# Substitutions in a minibinder against a SgcJ/EcaC family oxidoreductase

The target is a SgcJ/EcaC family oxidoreductase from Mycobacteriales.

Target sequence: MSTGRSTAREIDVEVIRELIAGVYAAWADNDAERFVVSYADDATATLPGAHLDGKQAVKQAMAELFAGPLRGSRGQYEIDRIRFVGDETAIVNTRSITLPAGQNAPDESRWNRDTWVLHADSEWWLVDAYHSCPTAL

Starting binder sequence: LEGLSPEEREKKERNERNIKQYEKDIKASYKRYKELMEENEGESDEVRAAIVEEFREELKAMWDELAELHR

This is the structural model for those sequences.
């Protein structure tokens, strides 16, 4: 029974945690370029009302949001689960919520549940897909 | 670049080189720590946790610097 790959996964968990933290740090700075720095070129993001096809589409959409509805906002998130599928794929479940500009507490009715699909190449982890869904109907 | 003074161009090019170097350093750190964890597979949970913590601190520091260079 082999467990050699499992000892290295603690390192992958820290990369994944920092990758997601980096996305939210970029949001807090309203920095679309940095928001997508770890996205694969062909990554997708799906949100209510939007399906963004490609890293550049995600960057452009975030730039528009940071210039308008999300200006000065930041996000809060919690990582609920990181699950590895084989050696080079991870599925991450998070909860997230927008904190509008000037507010210290979010509207608790607006939590989302999110799924991230990440892959490792030989050098790093990248976001392949992000899907977010409101928890309230 | 064409609208920039020689000093501004040099600073921009230096910053781009620094970004590429940090990206290489982050990937090298990731590879090194993956190997270190494999080399220490039989060690105690405390030894392995210390290696992971060292990586986490190094990664955070490099990632924060990379973010600053992008500003």
């Amino acid at each position: 029974m082999s467990t050699g790959r499992s000892t290295a996964r603690e390192i992958d968990v820290e990369v994944i945690r920092e990758l997601i933290a980096g996305v939210y740090a970029a949001w807090a700075d309203n920095d679309a370029e940095r928001f997508v720095v770890s996205y694969a070129d062909d990554a997708t993001a799906t949100l209510p009302g939007a399906h963004l096809d490609g890293k550049q589409a995600v960057k452009q959409a975030m730039a528009e949001l940071f210039a308008g509805p999300l200006r000065g906002s930041r996000g809060q998130y919690e990582i609920d689960r990181i699950r590895f599928v084989g050696d080079e794929t991870a599925i991450v479940n998070t909860r997230s919520i927008t904190l509008p500009a000037g507010q210290n507490a979010p509207d608790e009715s607006r939590w989302n549940r999110d799924t991230w699909v990440l892959h490792a190449d030989s050098e790093w982890w990248l976001v392949d897909a992000y899907h977010s869904c409101p928890t309230a109907l | 670049l064409e609208g920039l003074s020689p000093e501004e161009r040099e600073k921009k090019e230096r910053n781009e080189r620094n970004i590429k170097q940090y990206e290489k350093d982050i990937k090298a750190s990731y590879k090194r720590y993956k190997e270190l964890m494999e080399e220490n597979e039989g060690e105690s949970d405390e030894v392995r946790a210390a290696i992971v913590e060292e990586f986490r601190e190094e990664l955070k520091a490099m990632w924060d610097e990379l973010a600053e260079l992008h500003r």

All structures and binding effects described here are computed rather than measured.

## R48M + L59V

With R48M + L59V, the binder is predicted to hold the target less firmly. M48 touches target T7 but lacks arginine's salt bridge to E10. The shorter V59 keeps target E18 while losing V15 and W124. Either loss could matter, and the parent sequence stays.

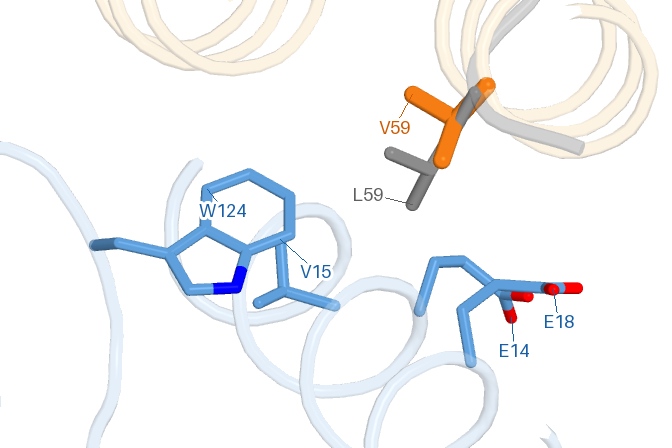
L59V near target V15, E18 and W124, with the old side chain gray, the new one orange and target residues blue. Dashes in these pictures mark polar contacts in a single prediction; the discussion ignores those that don't recur across predictions.

## K27R + Y33M

For K27R + Y33M, predicted binding is much lower. R27 keeps lysine's contacts and adds a salt bridge to target D121, while M33 still meets target I11. These contacts do not explain the drop, and neither substitution is kept.

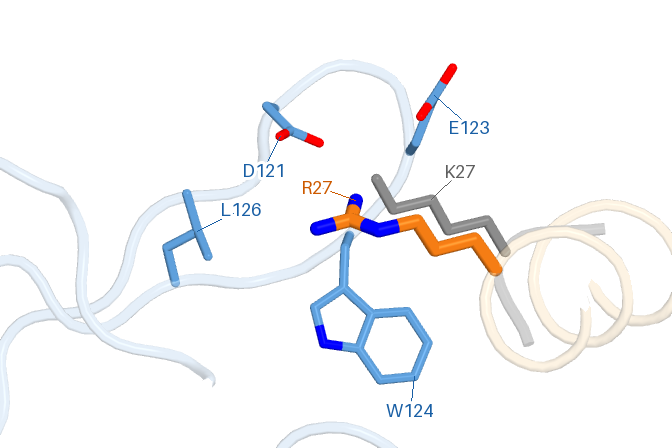
K27R beside target D121, E123 and W124.

## E41D + R48A + L59F + A67E

Modelled binding after E41D + R48A + L59F + A67E is much weaker. D41 pairs with target R5 and F59 adds target E14, but A48 gives up the bridge to target E10. E67 brings negative charge near target E18, a plausible repulsion. The binder shifts position, and the variant is dropped.

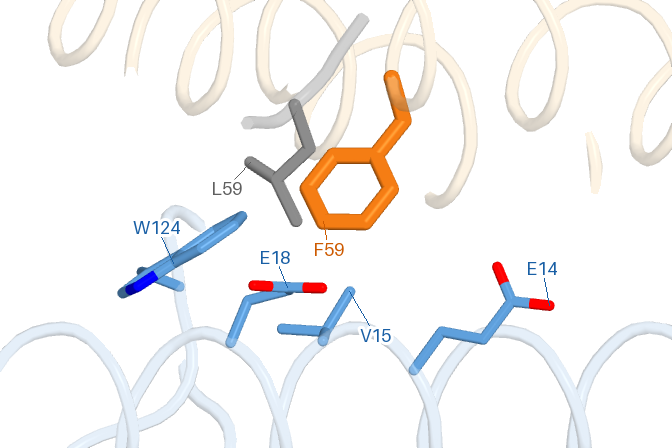
L59F among target E14, V15, E18 and W124.

## Y33L + F55I

If Y33L + F55I were made, binding would probably be severely compromised. Both original rings touch target I11, and F55 also reaches E14 and V15. Losing both may leave this patch poorly covered, but the variant cannot be placed reliably. The parent sequence remains.

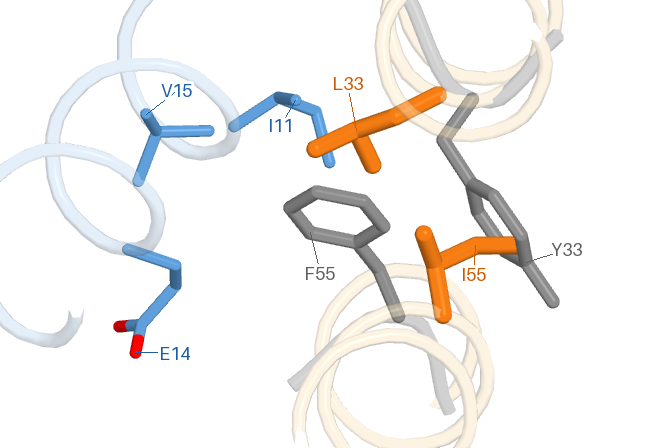
F55I and Y33L overlaid on the earlier design's pose, near target I11, E14 and V15.

## Y30L + H70I

With Y30L + H70I, the modelled grip on the target loosens. L30 retains target I11, V15 and E123 but loses both tryptophans, W124 and W125, and cannot make tyrosine's hydrogen bonds to D12 and W125. I70 settles against target E33 and R34. The pair is set aside.

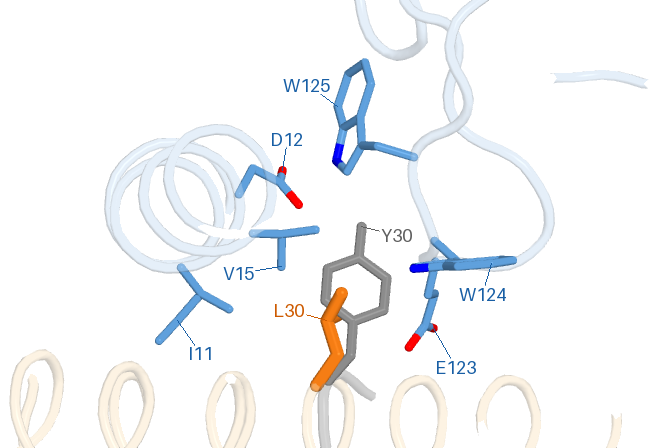
Y30L with target I11, D12, V15, E123, W124 and W125.

## L59F + R71K

For L59F + R71K, computed binding is roughly steady. F59 meets target V15, E18 and W124 just as leucine does, suggesting room for a ring. K71 preserves the salt bridge to target D29 without arginine's close approach to the positive R34. The parent sequence is retained.

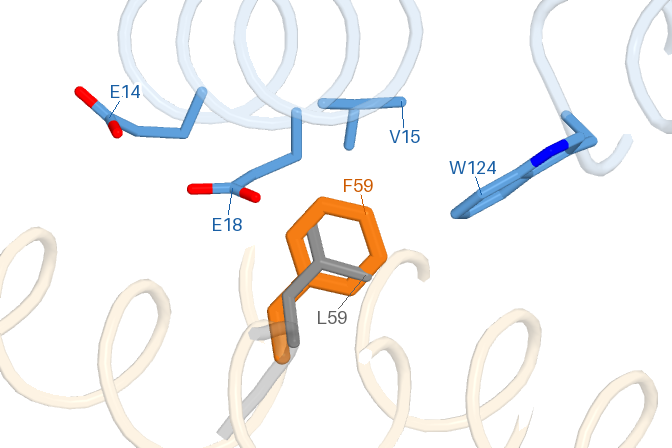
L59F against target V15, E18 and W124.

## R48Y + R56F + K60Q + R71L

Predicted binding after R48Y + R56F + K60Q + R71L is about the same. Y48 and L71 forfeit the bridges to target E10 and D29, so neither seems indispensable. Compensation may come from Y48 touching target T7, F56 extending to E18, and Q60 hydrogen-bonding to E18. None is carried forward.

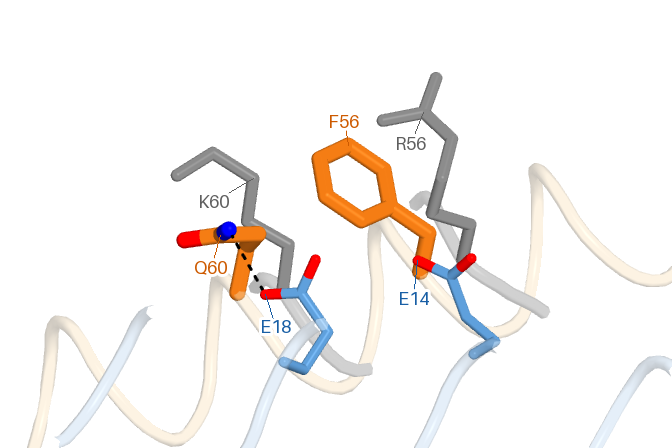
R56F and K60Q near target E14 and E18.

## K27L + F55L + R56Y + R71Q

If K27L + F55L + R56Y + R71Q were made, binding would be expected to suffer badly. The variant removes the charges that pair with target E123 and D29 and alters both side chains at 55 and 56 beside E14. No dependable binding arrangement emerges to identify a cause, and the parent sequence stands.

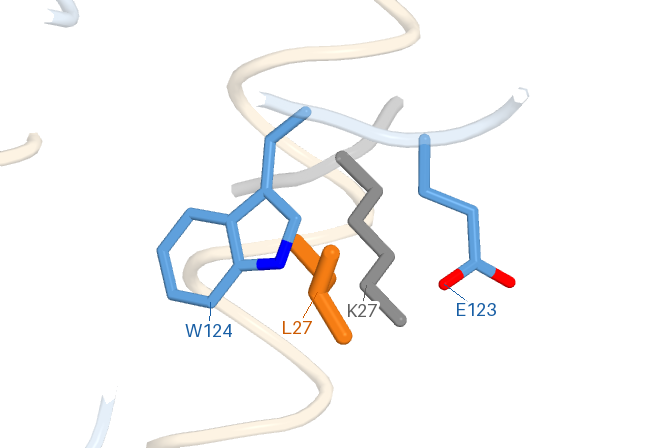
K27L beside target E123 and W124.

## F55M + W63L

With F55M + W63L, the binder is predicted to hold on far less firmly. M55 loses target V15, and L63 keeps only E18, lacking tryptophan's reach to V37 and W124. Reduced hydrophobic coverage is a plausible cause. Both are discarded.

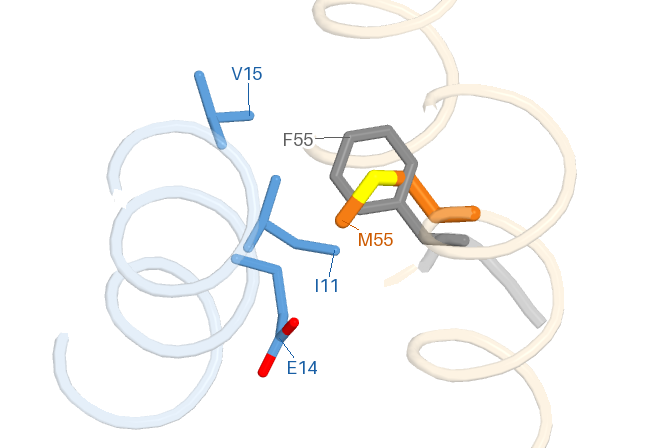
F55M near target I11, E14 and V15.

## Y30W + R56Q

For Y30W + R56Q, expected binding is far lower. Y30 sits among target I11, V15 and E123 to W125, where a larger ring may not fit. Q56 removes a positive charge beside target E14. The complex is too uncertain to test either idea, and the parent sequence continues.

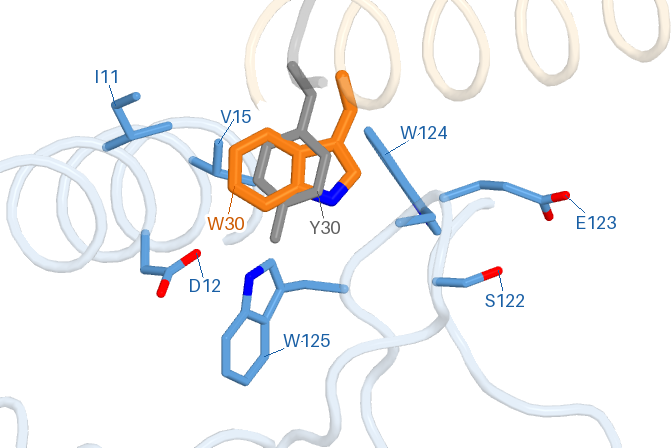
Y30W amid target I11, D12, V15 and S122 to W125.

## K27Y + H70F

Computed binding after K27Y + H70F is essentially unchanged. Y27 still rests against target E123 and W124, without the salt bridge. F70 makes fuller contact with target R34, which histidine only grazes. The effects may be small or may cancel, and neither substitution is adopted.

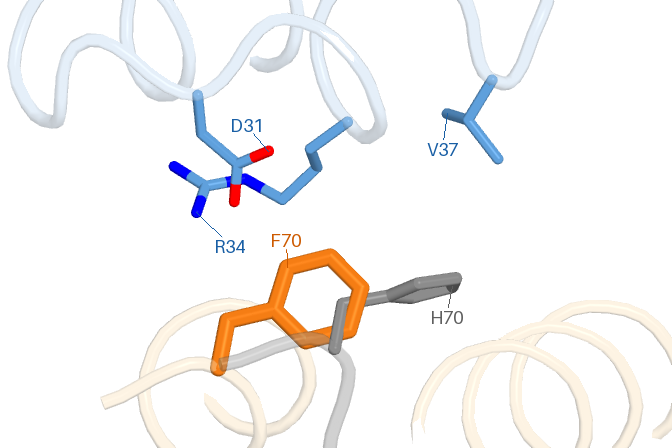
H70F near target D31, R34 and V37.

## L59P + A67K

If L59P + A67K were made, binding would probably be greatly impaired. Proline may disrupt the binder's second helix where L59 meets target V15, E18 and W124, and K67 could repel target R34. No credible complex is obtained, and the parent sequence stays.

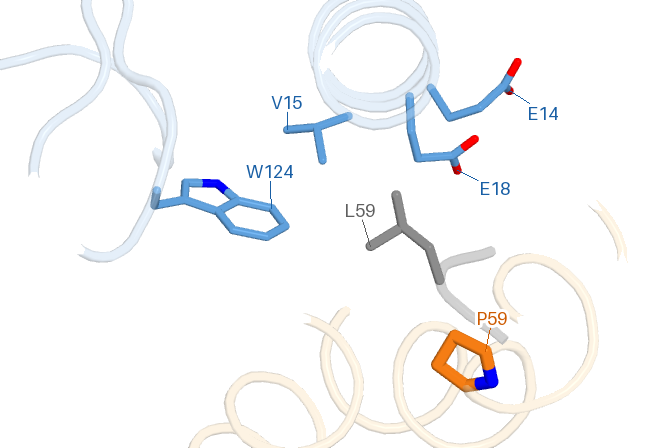
L59P superimposed on the earlier design's pose, near target V15, E18 and W124.

## Y30A + Y33H

With Y30A + Y33H, the binder is predicted to hold the target more firmly. A30 touches only target E123, giving up tyrosine's hydrogen bonds, while H33 maintains contact with target I11. Elsewhere, binder I19 gains target E33 and V37, and binder Y22 gains W124. Alanine may let the first helix settle in a way that leucine and tryptophan do not, though histidine's share is unknown. This variant becomes the parent sequence.

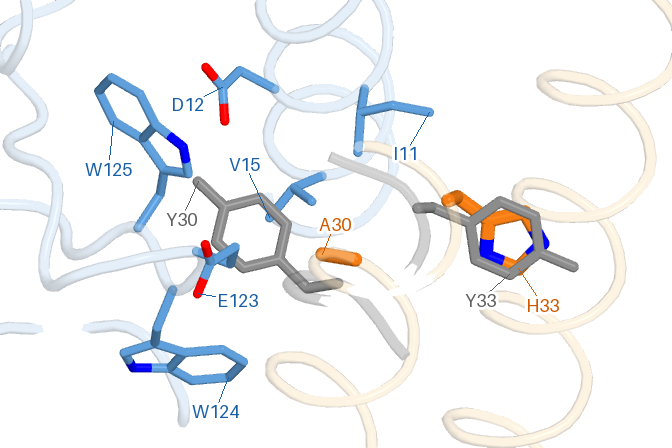
Y30A and Y33H near target I11, D12, V15 and E123 to W125.

## E16K + H33W

For E16K + H33W, modelled binding is sharply lower. Binder residue 16 only brushes target E33 with either charge, and W33 still meets target I11. Binder E23 loses target W124, and W63 loses A26. Tryptophan's bulk may disturb the fit, but the contacts offer little explanation. The pair is not kept.

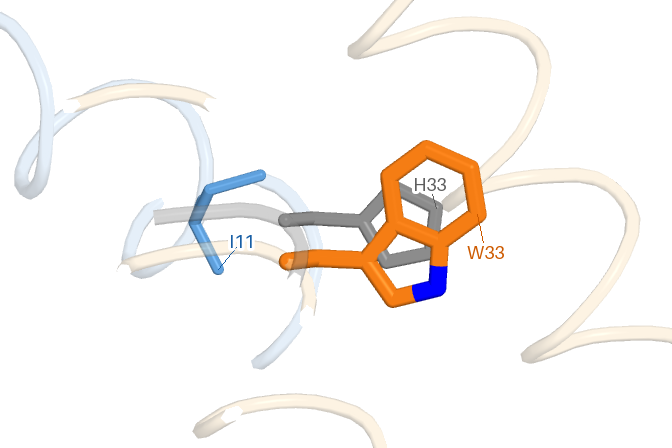
H33W beside target I11.

## E23Q + K34Y + F55V + H70T

Predicted binding after E23Q + K34Y + F55V + H70T is much the same. Q23 removes a negative charge near target D121 and hydrogen-bonds to the V37 backbone. Y34 trades the salt bridge to target D12 for hydrogen bonds to R5 and D12, and T70 hydrogen-bonds to target R34. These may offset V55's loss of target I11 and V15. The parent sequence is unchanged.

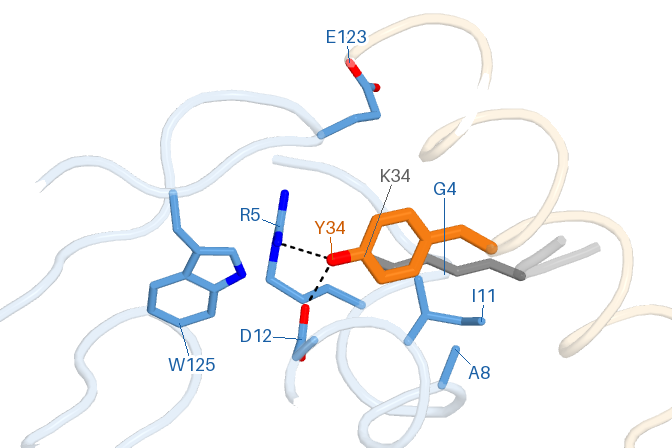
K34Y among target R5, A8, I11, D12 and E123.

## I26S + H70M

If I26S + H70M were made, binding would probably be improved. The smaller S26 still touches target W124, while flexible M70 extends histidine's contact with target R34 to E33. Binder L59 gains W124, and binder E23 no longer crowds the like-charged target D121. Any of these could contribute, and both substitutions enter the parent sequence.

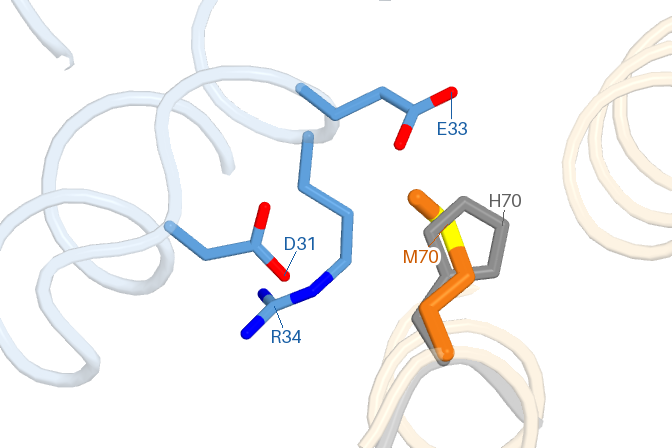
H70M alongside target E33 and R34.

## Y22W + F55L + M62L + E65K

With Y22W + F55L + M62L + E65K, the predicted hold on the target tightens. W22 spans target V37 and W124, where tyrosine reaches only V37. L55 keeps target I11 and E14 but loses V15, which binder L59 picks up. L62 and K65, like their predecessors, make no lasting target contact. The broader ring may help, though no substitution is isolated. All four are kept.

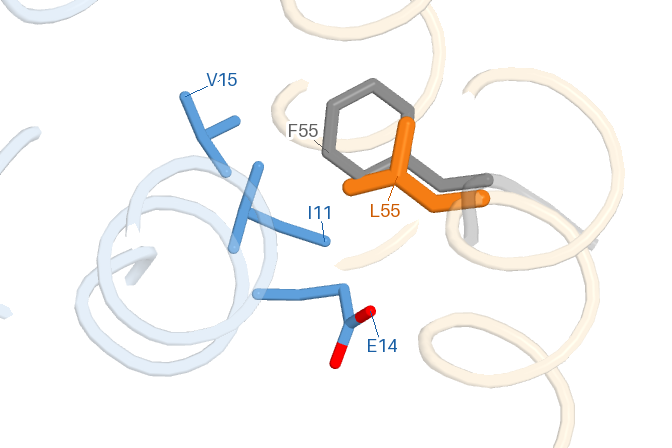
F55L near target I11, E14 and V15.

## What this target wants from a binder

The last variant is the best overall, predicted to bind far better than the start, with a confidently modelled interface.

Final binder sequence: LEGLSPEEREKKERNERNIKQWEKDSKASAKRHKELMEENEGESDEVRAAIVEELREELKALWDKLAELMR

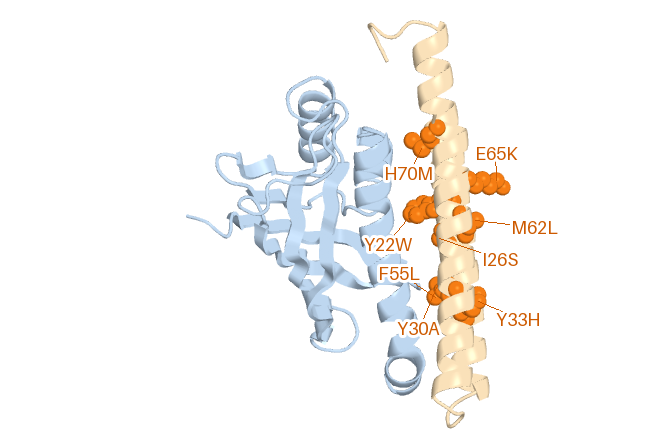
The final complex, with the target pale blue, the binder pale orange and side chains that differ from the start as orange spheres.

The predictions favor hydrophobic coverage of target I11, V15, V37 and W124. Binder I19 and W22 cover V37, W63 reaches G22 and V37, and H33, M37 and L55 surround I11. Position 59 suits leucine or phenylalanine against V15 and W124, while the needs of 55 seem to depend on its neighbors.

Small side chains at binder 26 and 30, histidine at 33 and methionine at 70 all appear in favored combinations, although none is tested alone. Binder K27, K34, R48 and R71 pair with target D121, D12, E10 and D29, yet each can be replaced in some variant without a clear predicted cost.

The predictions argue for caution with tryptophan at binder 30 or 33, proline or valine at 59, a smaller residue at 63, and either charge at 67. Each comes with other substitutions, so these warnings are inferences. Above all, the modelled fit of the whole surface seems to matter more than any single added salt bridge or hydrogen bond.